Interviewer: The target is a bacterial RNA polymerase sigma factor 70 region 4 type 2 domain-containing protein.

Target sequence: MSAVIASEAARARMMMEQLPEKQRLAIAFRIDEGMSFREVGEMIGSSESAARVNYFHGIRRLRDLME

Starting antibody Fv, numbered sequentially along each chain: VH: QVQLKESGPGLVAPSQSLSITCTVSGFSHPTYFVSWIRQPPGKGLEWLGVIISDDFTDYNSAFLSRLSISKDNSKSQVFLKMNSLQTDDTAIYYCVRDLSSADNVWGAGTTVTVSS VL: DVLMTQTPLSLPVSLGDQASISCRSSQSLLDDNGDNELEWYLQKPGQSPQLLIYKGSNRRSGVPDRFSGSGSGTDFTLKINRVEAEDLGLYYCFQSEDFPFTFGGGTKLEIK

Predicted structure:
Amino acid sequence: MSAVIASEAARARMMMEQLPEKQRLAIAFRIDEGMSFREVGEMIGSSESAARVNYFHGIRRLRDLME
Amino acid sequence: QVQLKESGPGLVAPSQSLSITCTVSGFSHPTYFVSWIRQPPGKGLEWLGVIISDDFTDYNSAFLSRLSISKDNSKSQVFLKMNSLQTDDTAIYYCVRDLSSADNVWGAGTTVTVSS
Amino acid sequence: DVLMTQTPLSLPVSLGDQASISCRSSQSLLDDNGDNELEWYLQKPGQSPQLLIYKGSNRRSGVPDRFSGSGSGTDFTLKINRVEAEDLGLYYCFQSEDFPFTFGGGTKLEIK
């Protein structure tokens, strides 16, 4: 049971590495660090709007890679 | 197969609020995107907004002050709420799972008429 | 907002003709992966829209090969080789590269 969960987490981390940098960073800063999208934008050198777009495309691509 | 069904009020008086429920059924990936789109009579398609998971929504800027999208993951339902309806809000309202994806699925739409 | 300009607004054809519909965006639709975030939808009379083409040029499973999408960046084209009666209706392009997402104004494919 826990081996399956650990395998999915490892697979998700591998798939994160396949994302374009700004998309990967937007997901990581938003989810792992709990940053607002304004703060994410500051961290990746973009506007808040661009941070939201990178998050959107990143989450979609990650879901597609996990399939 | 994944299916979406919109359930709305049909007729709404001007200045009132609209609530529509989109129920997602069938086999589905645990993470999915739901968009809302409307089509006024004889006019084109208009994107209203999207919800991804519990913490992400984005909206058409023209509707930002009066539109909200929320979801109940336990019931596989997505909700559209629009305040201050006027007659030009009369349209067919659609929910769409995974718009912009090869696997997108549209509901059949629900007609909302705003009239006194 | 990304402006999506479709031409023509109305496209009268005879069955068997080739049809071509243009969609131009006010900014590039290439995402960070190099994919064009541009879709084409067909709405037949009385029906919900249905996806034909995604990422600019990929046909959705089940869409006949007489439909093809081409273009990149800001200029996109949907072509229909040998129009059939079932192809009649409203065609929309749609971009999902930048919020808010936007549709083109639509093109009505109709019989002369």

Designer: All structures and binding effects here are computed rather than measured.

Interviewer: What happens in the first trial, with heavy-chain H29F, F56Y and S101Y?

Designer: Predicted binding is weaker, so the parent sequence, the best design so far, stays. Heavy-chain position 29 loses target Glu67, while Tyr101 settles against target Arg60. Heavy-chain Tyr56 keeps target Phe37 and Tyr55 but releases Arg52, which also loses its hydrogen bond to the heavy-chain Thr57 backbone. These losses may outweigh new salt bridges to target Arg60.

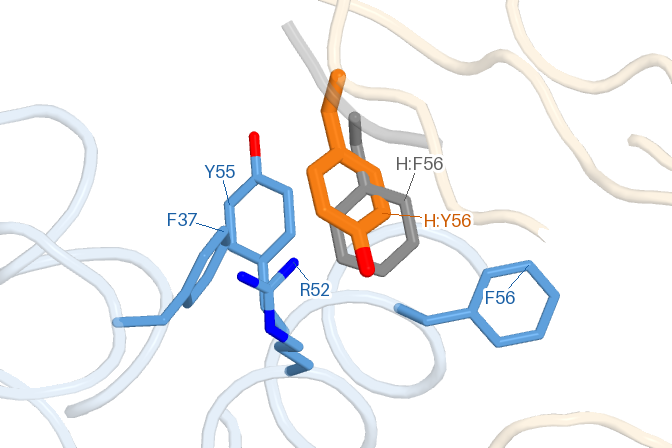
Heavy-chain F56Y near target Phe37, Arg52 and Tyr55, with the old side chain gray, the new one orange and target residues blue. The close-ups each come from a single predicted structure, whose polar contacts are dashed; only those that persist from model to model count as bonds in the text.

Interviewer: What about heavy-chain D58E with light-chain F99W and F101V?

Designer: That is a far poorer predicted binder. Heavy-chain Glu58 preserves the salt bridge to target Arg52, but light-chain Trp99 loses contact with that arginine, and the small Val101 no longer reaches target Phe56. Lost aromatic packing is the likely cost.

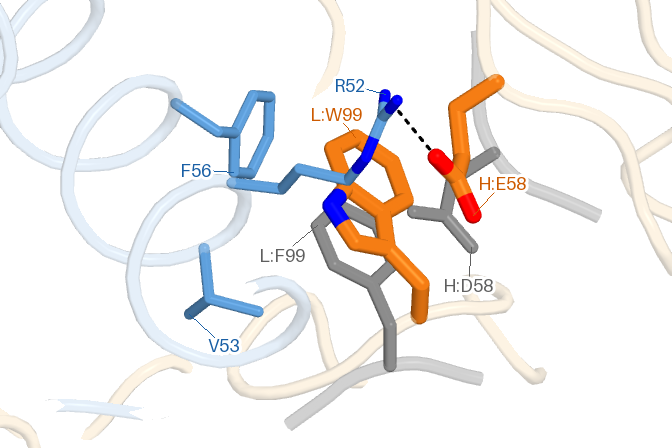
Light-chain F99W and heavy-chain D58E beside target Arg52, Val53 and Phe56.

Interviewer: And heavy-chain P30S, Y32A and S100G?

Designer: This design outperforms the parent sequence in silico and replaces it. Heavy-chain Ser100 only grazes target Arg60, whereas Gly100 forms a backbone hydrogen bond to it, perhaps because glycine allows more backbone conformations. Heavy-chain Ser30 and Ala32 make no lasting contact, though they could contribute indirectly.

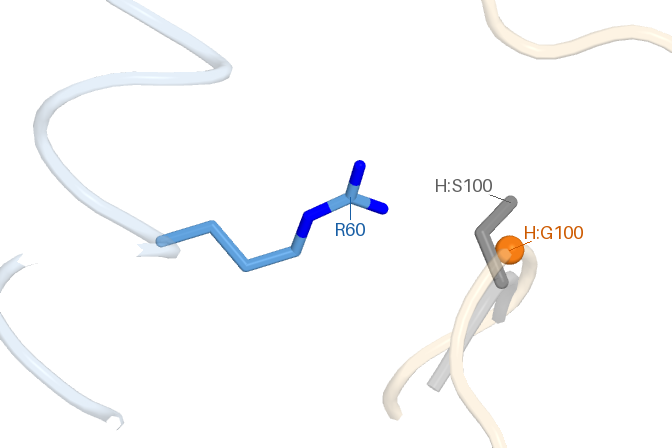
Heavy-chain S100G beside target Arg60.

Interviewer: How does heavy-chain D58Y fare with light-chain N33T and F99Y?

Designer: Predicted binding is much weaker. Heavy-chain Tyr58 lies against target Arg52 but has no charge to sustain the salt bridge. Light-chain Thr33 keeps target Pro20 while losing Arg61, and light-chain Tyr99 loses target Phe56. Any of these could matter.

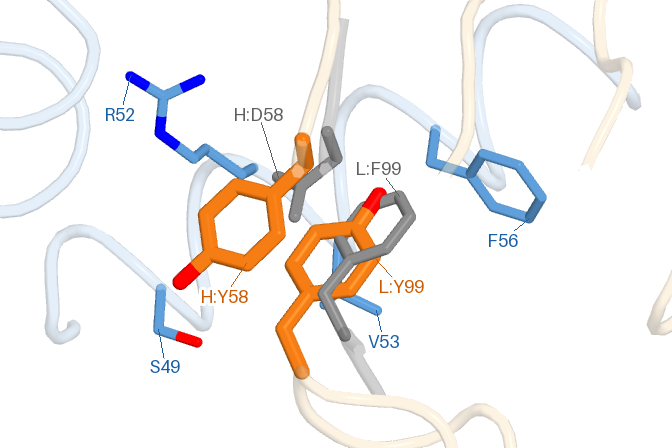
Light-chain F99Y and heavy-chain D58Y near target Arg52, Val53 and Phe56.

Interviewer: What comes of heavy-chain D54T and N104A with light-chain E97R?

Designer: They give a better predicted binder and are carried forward. The contacts don't explain why. Neither heavy-chain position holds the target before or after, light-chain position 97 still just brushes target Val53 and His57, and a backbone hydrogen bond between heavy-chain Asp55 and target Arg30 disappears.

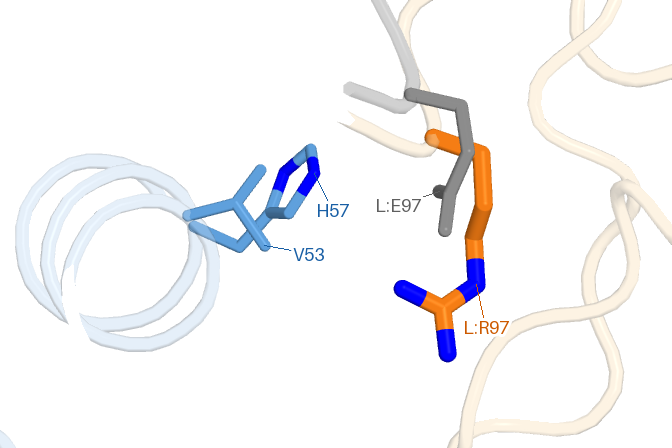
Light-chain E97R beside target Val53 and His57.

Interviewer: What do heavy-chain F33L and T57L do alongside light-chain S96F?

Designer: The design underperforms in silico by a wide margin. Heavy-chain Phe33 spans target Phe56, Ile59, Arg60 and Arg63, and the smaller leucine misses Ile59. The other two positions keep their backbone hydrogen bonds, with light-chain Phe96 adding packing against target His57. Elsewhere, heavy-chain Leu99 loses its backbone bond to target Arg60. Leucine may be too small to replace the ring, though this trial doesn't isolate it.

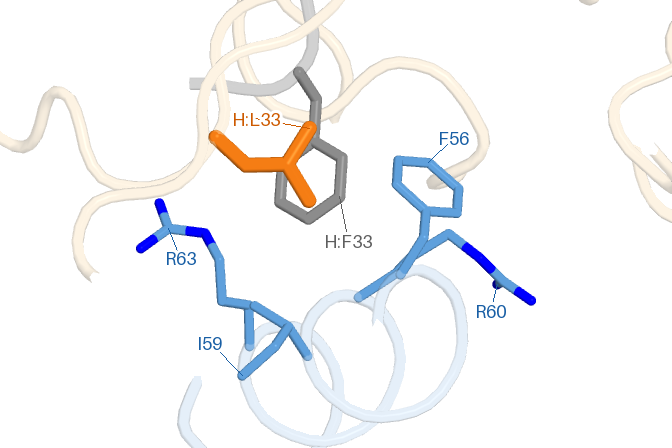
Heavy-chain F33L among target Phe56, Ile59, Arg60 and Arg63.

Interviewer: And heavy-chain L99W and G100F with light-chain D32L?

Designer: Binding is predicted to be weaker. Heavy-chain Phe100 rests against target Arg60, but Trp99 lacks the backbone hydrogen bond that leucine makes to that arginine. Light-chain Leu32 meets target Pro20, as aspartate does. Two bulky neighbors may distort the heavy-chain loop.

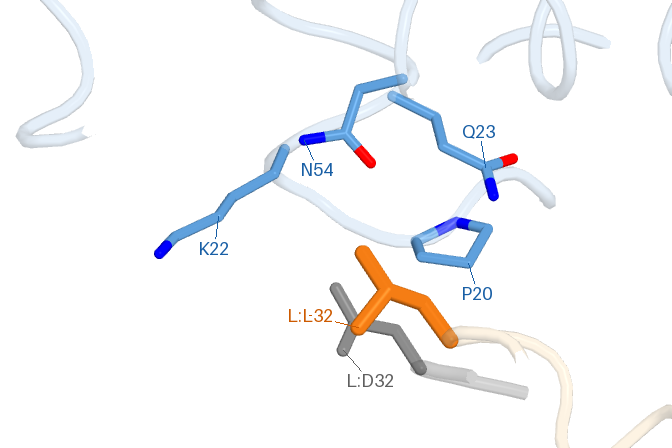
Light-chain D32L near target Pro20, Lys22, Gln23 and Asn54.

Interviewer: How about heavy-chain F33E and T57D with light-chain D32Y?

Designer: The result is a much poorer predicted binder. Heavy-chain Glu33 forms salt bridges with target Arg60 and Arg63, yet retains the ring's packing only at target Phe56. Heavy-chain Asp57 keeps the backbone bond to target Arg52, and light-chain position 32 shifts from target Pro20 to Lys22 and Asn54. Charge pairing seems not to make up for broad nonpolar coverage here.

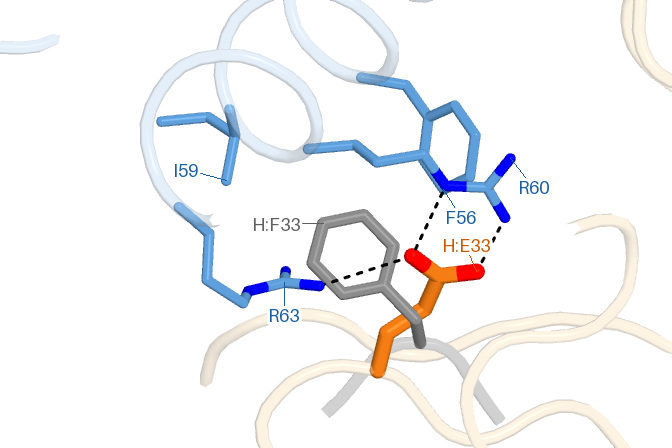
Heavy-chain F33E among target Phe56, Ile59, Arg60 and Arg63.

Interviewer: What follows from heavy-chain D98R with light-chain D32E and D98S?

Designer: Predicted binding is far weaker. Heavy-chain Asp98 pairs with target Arg63; arginine removes that salt bridge and, despite a backbone hydrogen bond, puts positive charge beside target Arg60. That reversal is the likeliest culprit, since light-chain Glu32 keeps target Pro20 and adds Lys22, while light-chain position 98 remains peripheral.

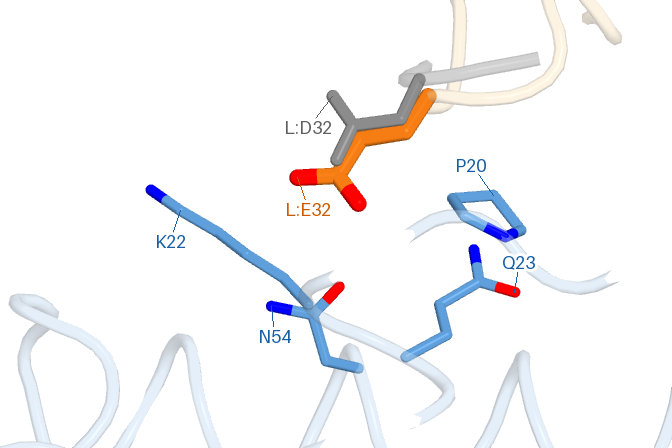
Light-chain D32E near target Pro20, Lys22, Gln23 and Asn54.

Interviewer: And heavy-chain F56I and D98T with light-chain S96V?

Designer: In silico, this greatly underperforms the parent sequence. Heavy-chain Ile56 gains target Arg30 but loses target Arg52 and Phe56, and neutral heavy-chain Thr98 cannot form the salt bridge to target Arg63. Extra packing between light-chain Val96 and target His57 apparently doesn't compensate.

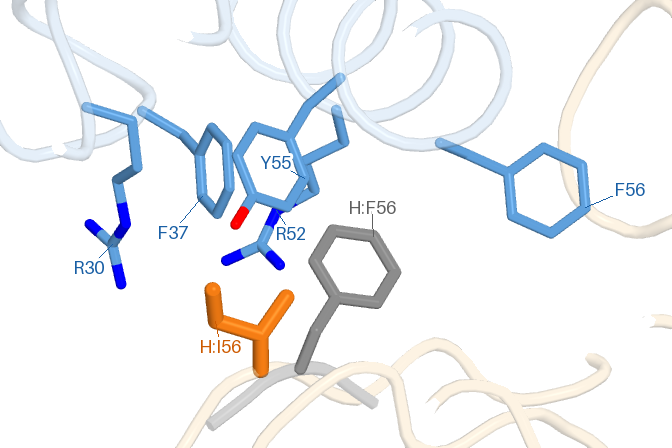
Heavy-chain F56I near target Arg30, Phe37, Arg52, Tyr55 and Phe56.

Interviewer: Where do heavy-chain I52Y and G100A with light-chain D32E lead?

Designer: Predicted binding is about the same, so the parent sequence stays. Heavy-chain Tyr52 extends its reach from target Phe56 to Tyr55 and Ile59, heavy-chain Ala100 makes a backbone bond to target Arg60, and light-chain Glu32 trades target Pro20 for a hydrogen bond to the Lys22 backbone. However, heavy-chain Phe56 and Thr57 both release target Arg52, possibly cancelling the gains.

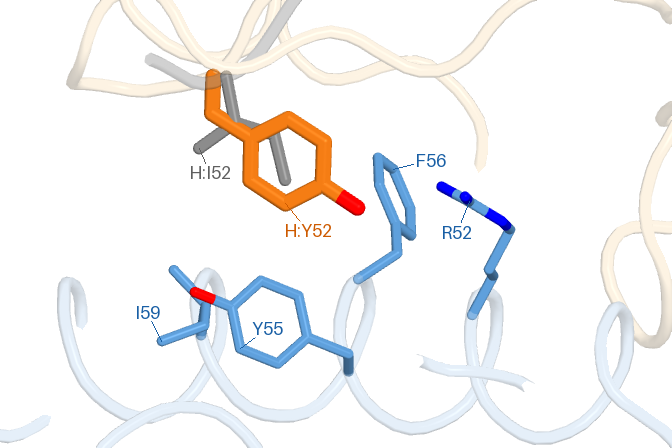
Heavy-chain I52Y beside target Arg52, Tyr55, Phe56 and Ile59.

Interviewer: What about heavy-chain S30P and A32V with light-chain R97K?

Designer: It is a comparable predicted binder and isn't adopted. Both heavy-chain positions still lack stable target contacts. Light-chain Lys97 gains a backbone hydrogen bond to target His57, and heavy-chain Thr54 engages target Tyr55 and Ile59. Repulsion between heavy-chain Arg97 and target Arg63, now close together, may offset this.

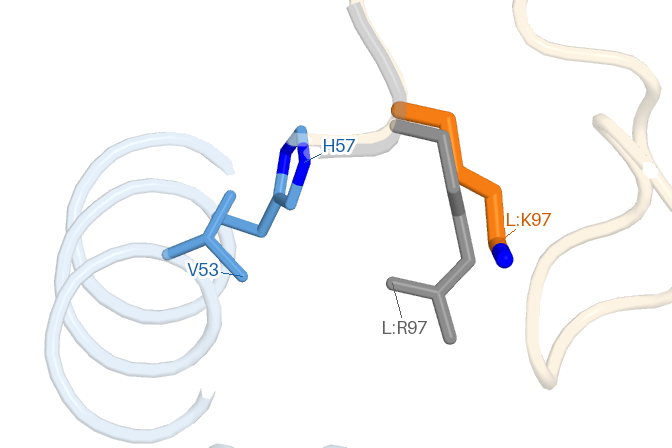
Light-chain R97K beside target Val53 and His57.

Interviewer: How do heavy-chain D58E and S101T fare with light-chain E37L?

Designer: Predicted binding is stronger, and this becomes the parent sequence. Heavy-chain Glu58 maintains the salt bridge to target Arg52. Heavy-chain Thr101, with its extra methyl group, packs against target Arg60, which serine only skims. Light-chain Leu37 lightly touches target His57, replacing a glutamate that by now has no stable contact. Closer packing and removal of that charge may both help.

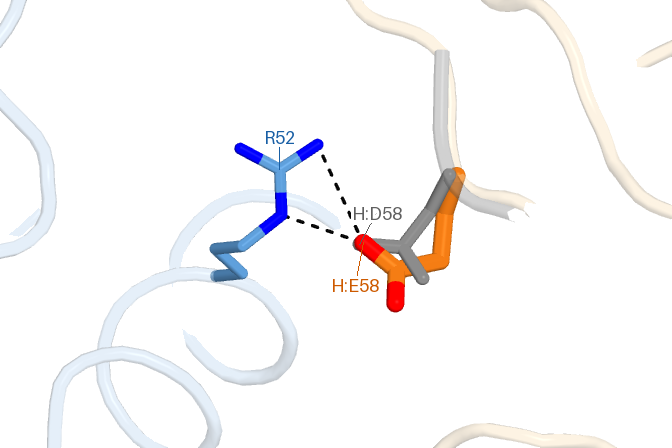
Heavy-chain D58E beside target Arg52.

Interviewer: And heavy-chain V50F and F56N with light-chain D98S?

Designer: That combination underperforms sharply in silico. Heavy-chain Phe56 contacts target Phe37, Arg52, Tyr55 and Phe56, and the small, polar asparagine holds none of them, which is probably the main cost. Heavy-chain position 50 still meets target Phe56, though heavy-chain Ile52 no longer does. Light-chain position 98 stays at the fringe of target Val53.

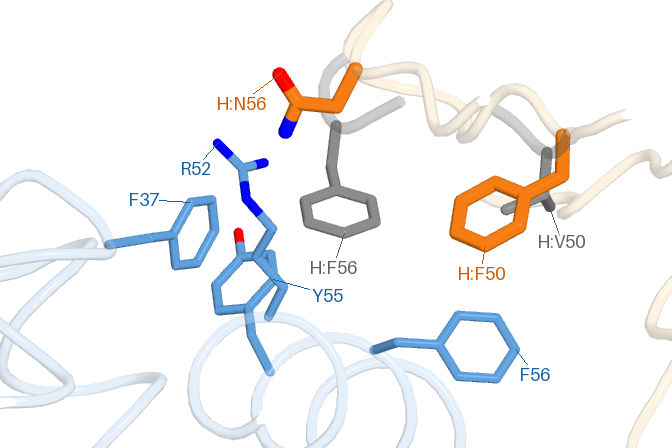
Heavy-chain F56N and V50F near target Phe37, Arg52, Tyr55 and Phe56.

Interviewer: What happens with heavy-chain F33Y, T54I and T101E?

Designer: They make a far poorer predicted binder. Heavy-chain Tyr33 keeps target Phe56 but loses Ile59, Arg60 and Arg63, suggesting that its hydroxyl fits badly. Heavy-chain Glu101 forms a salt bridge with target Arg60 but sits near the like-charged Asp64. Heavy-chain position 54 still has no lasting contact.

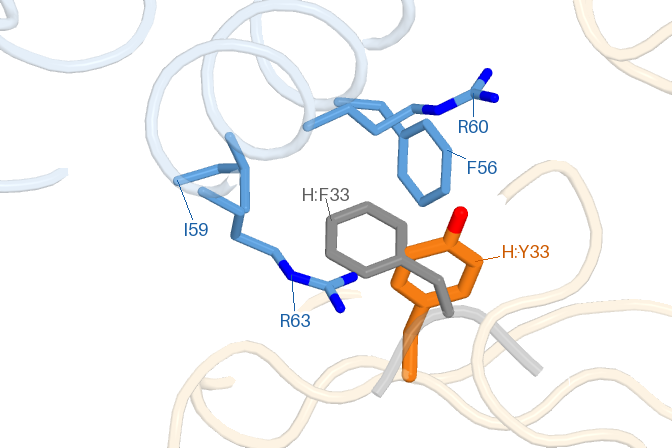
Heavy-chain F33Y among target Phe56, Ile59, Arg60 and Arg63.

Interviewer: Which design is best overall?

Designer: The one carrying heavy-chain P30S, Y32A, D54T, D58E, S100G, S101T and N104A, plus light-chain E37L and E97R. It far outperforms the starting antibody in silico, and its interface is modelled with confidence.

Final sequence: VH: QVQLKESGPGLVAPSQSLSITCTVSGFSHSTAFVSWIRQPPGKGLEWLGVIISTDFTEYNSAFLSRLSISKDNSKSQVFLKMNSLQTDDTAIYYCVRDLGTADAVWGAGTTVTVSS VL: DVLMTQTPLSLPVSLGDQASISCRSSQSLLDDNGDNLLEWYLQKPGQSPQLLIYKGSNRRSGVPDRFSGSGSGTDFTLKINRVEAEDLGLYYCFQSRDFPFTFGGGTKLEIK

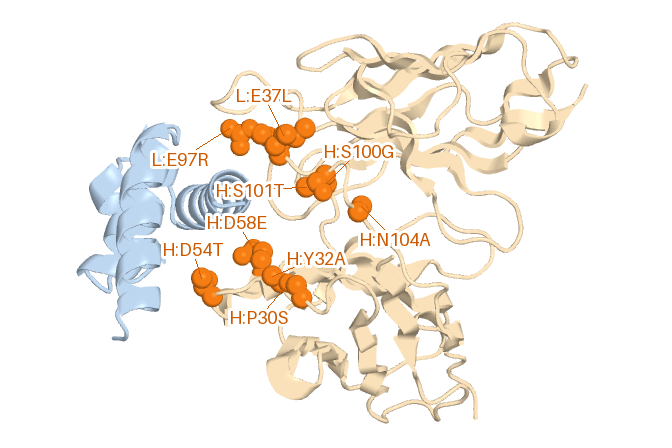
The final complex, with the target pale blue, the binder pale orange and side chains that differ from the start as orange spheres.

Interviewer: So what does this target want from a binder?

Designer: The predictions favor a nonpolar core around target Phe56: phenylalanines at heavy-chain 33 and 56 and light-chain 99 and 101, supported by heavy-chain Val50 and Ile52. They also favor flanking acids, with heavy-chain Asp98 pairing with target Arg63, and glutamate or aspartate at heavy-chain 58 pairing with target Arg52.

Near target Arg60, they favor heavy-chain Leu99 with its backbone hydrogen bond, a small residue at 100 and threonine at 101. Further backbone bonds link heavy-chain Thr57 to target Arg52, and light-chain Ser96 and Arg97 to target His57.

Because the mutations come in groups, each preference is an inference. Still, the predictions argue against replacing the core phenylalanines, even with other aromatics, removing either flanking charge, or crowding heavy-chain 99 to 101 with large rings. The predicted gains come from changes around the edges that preserve this core.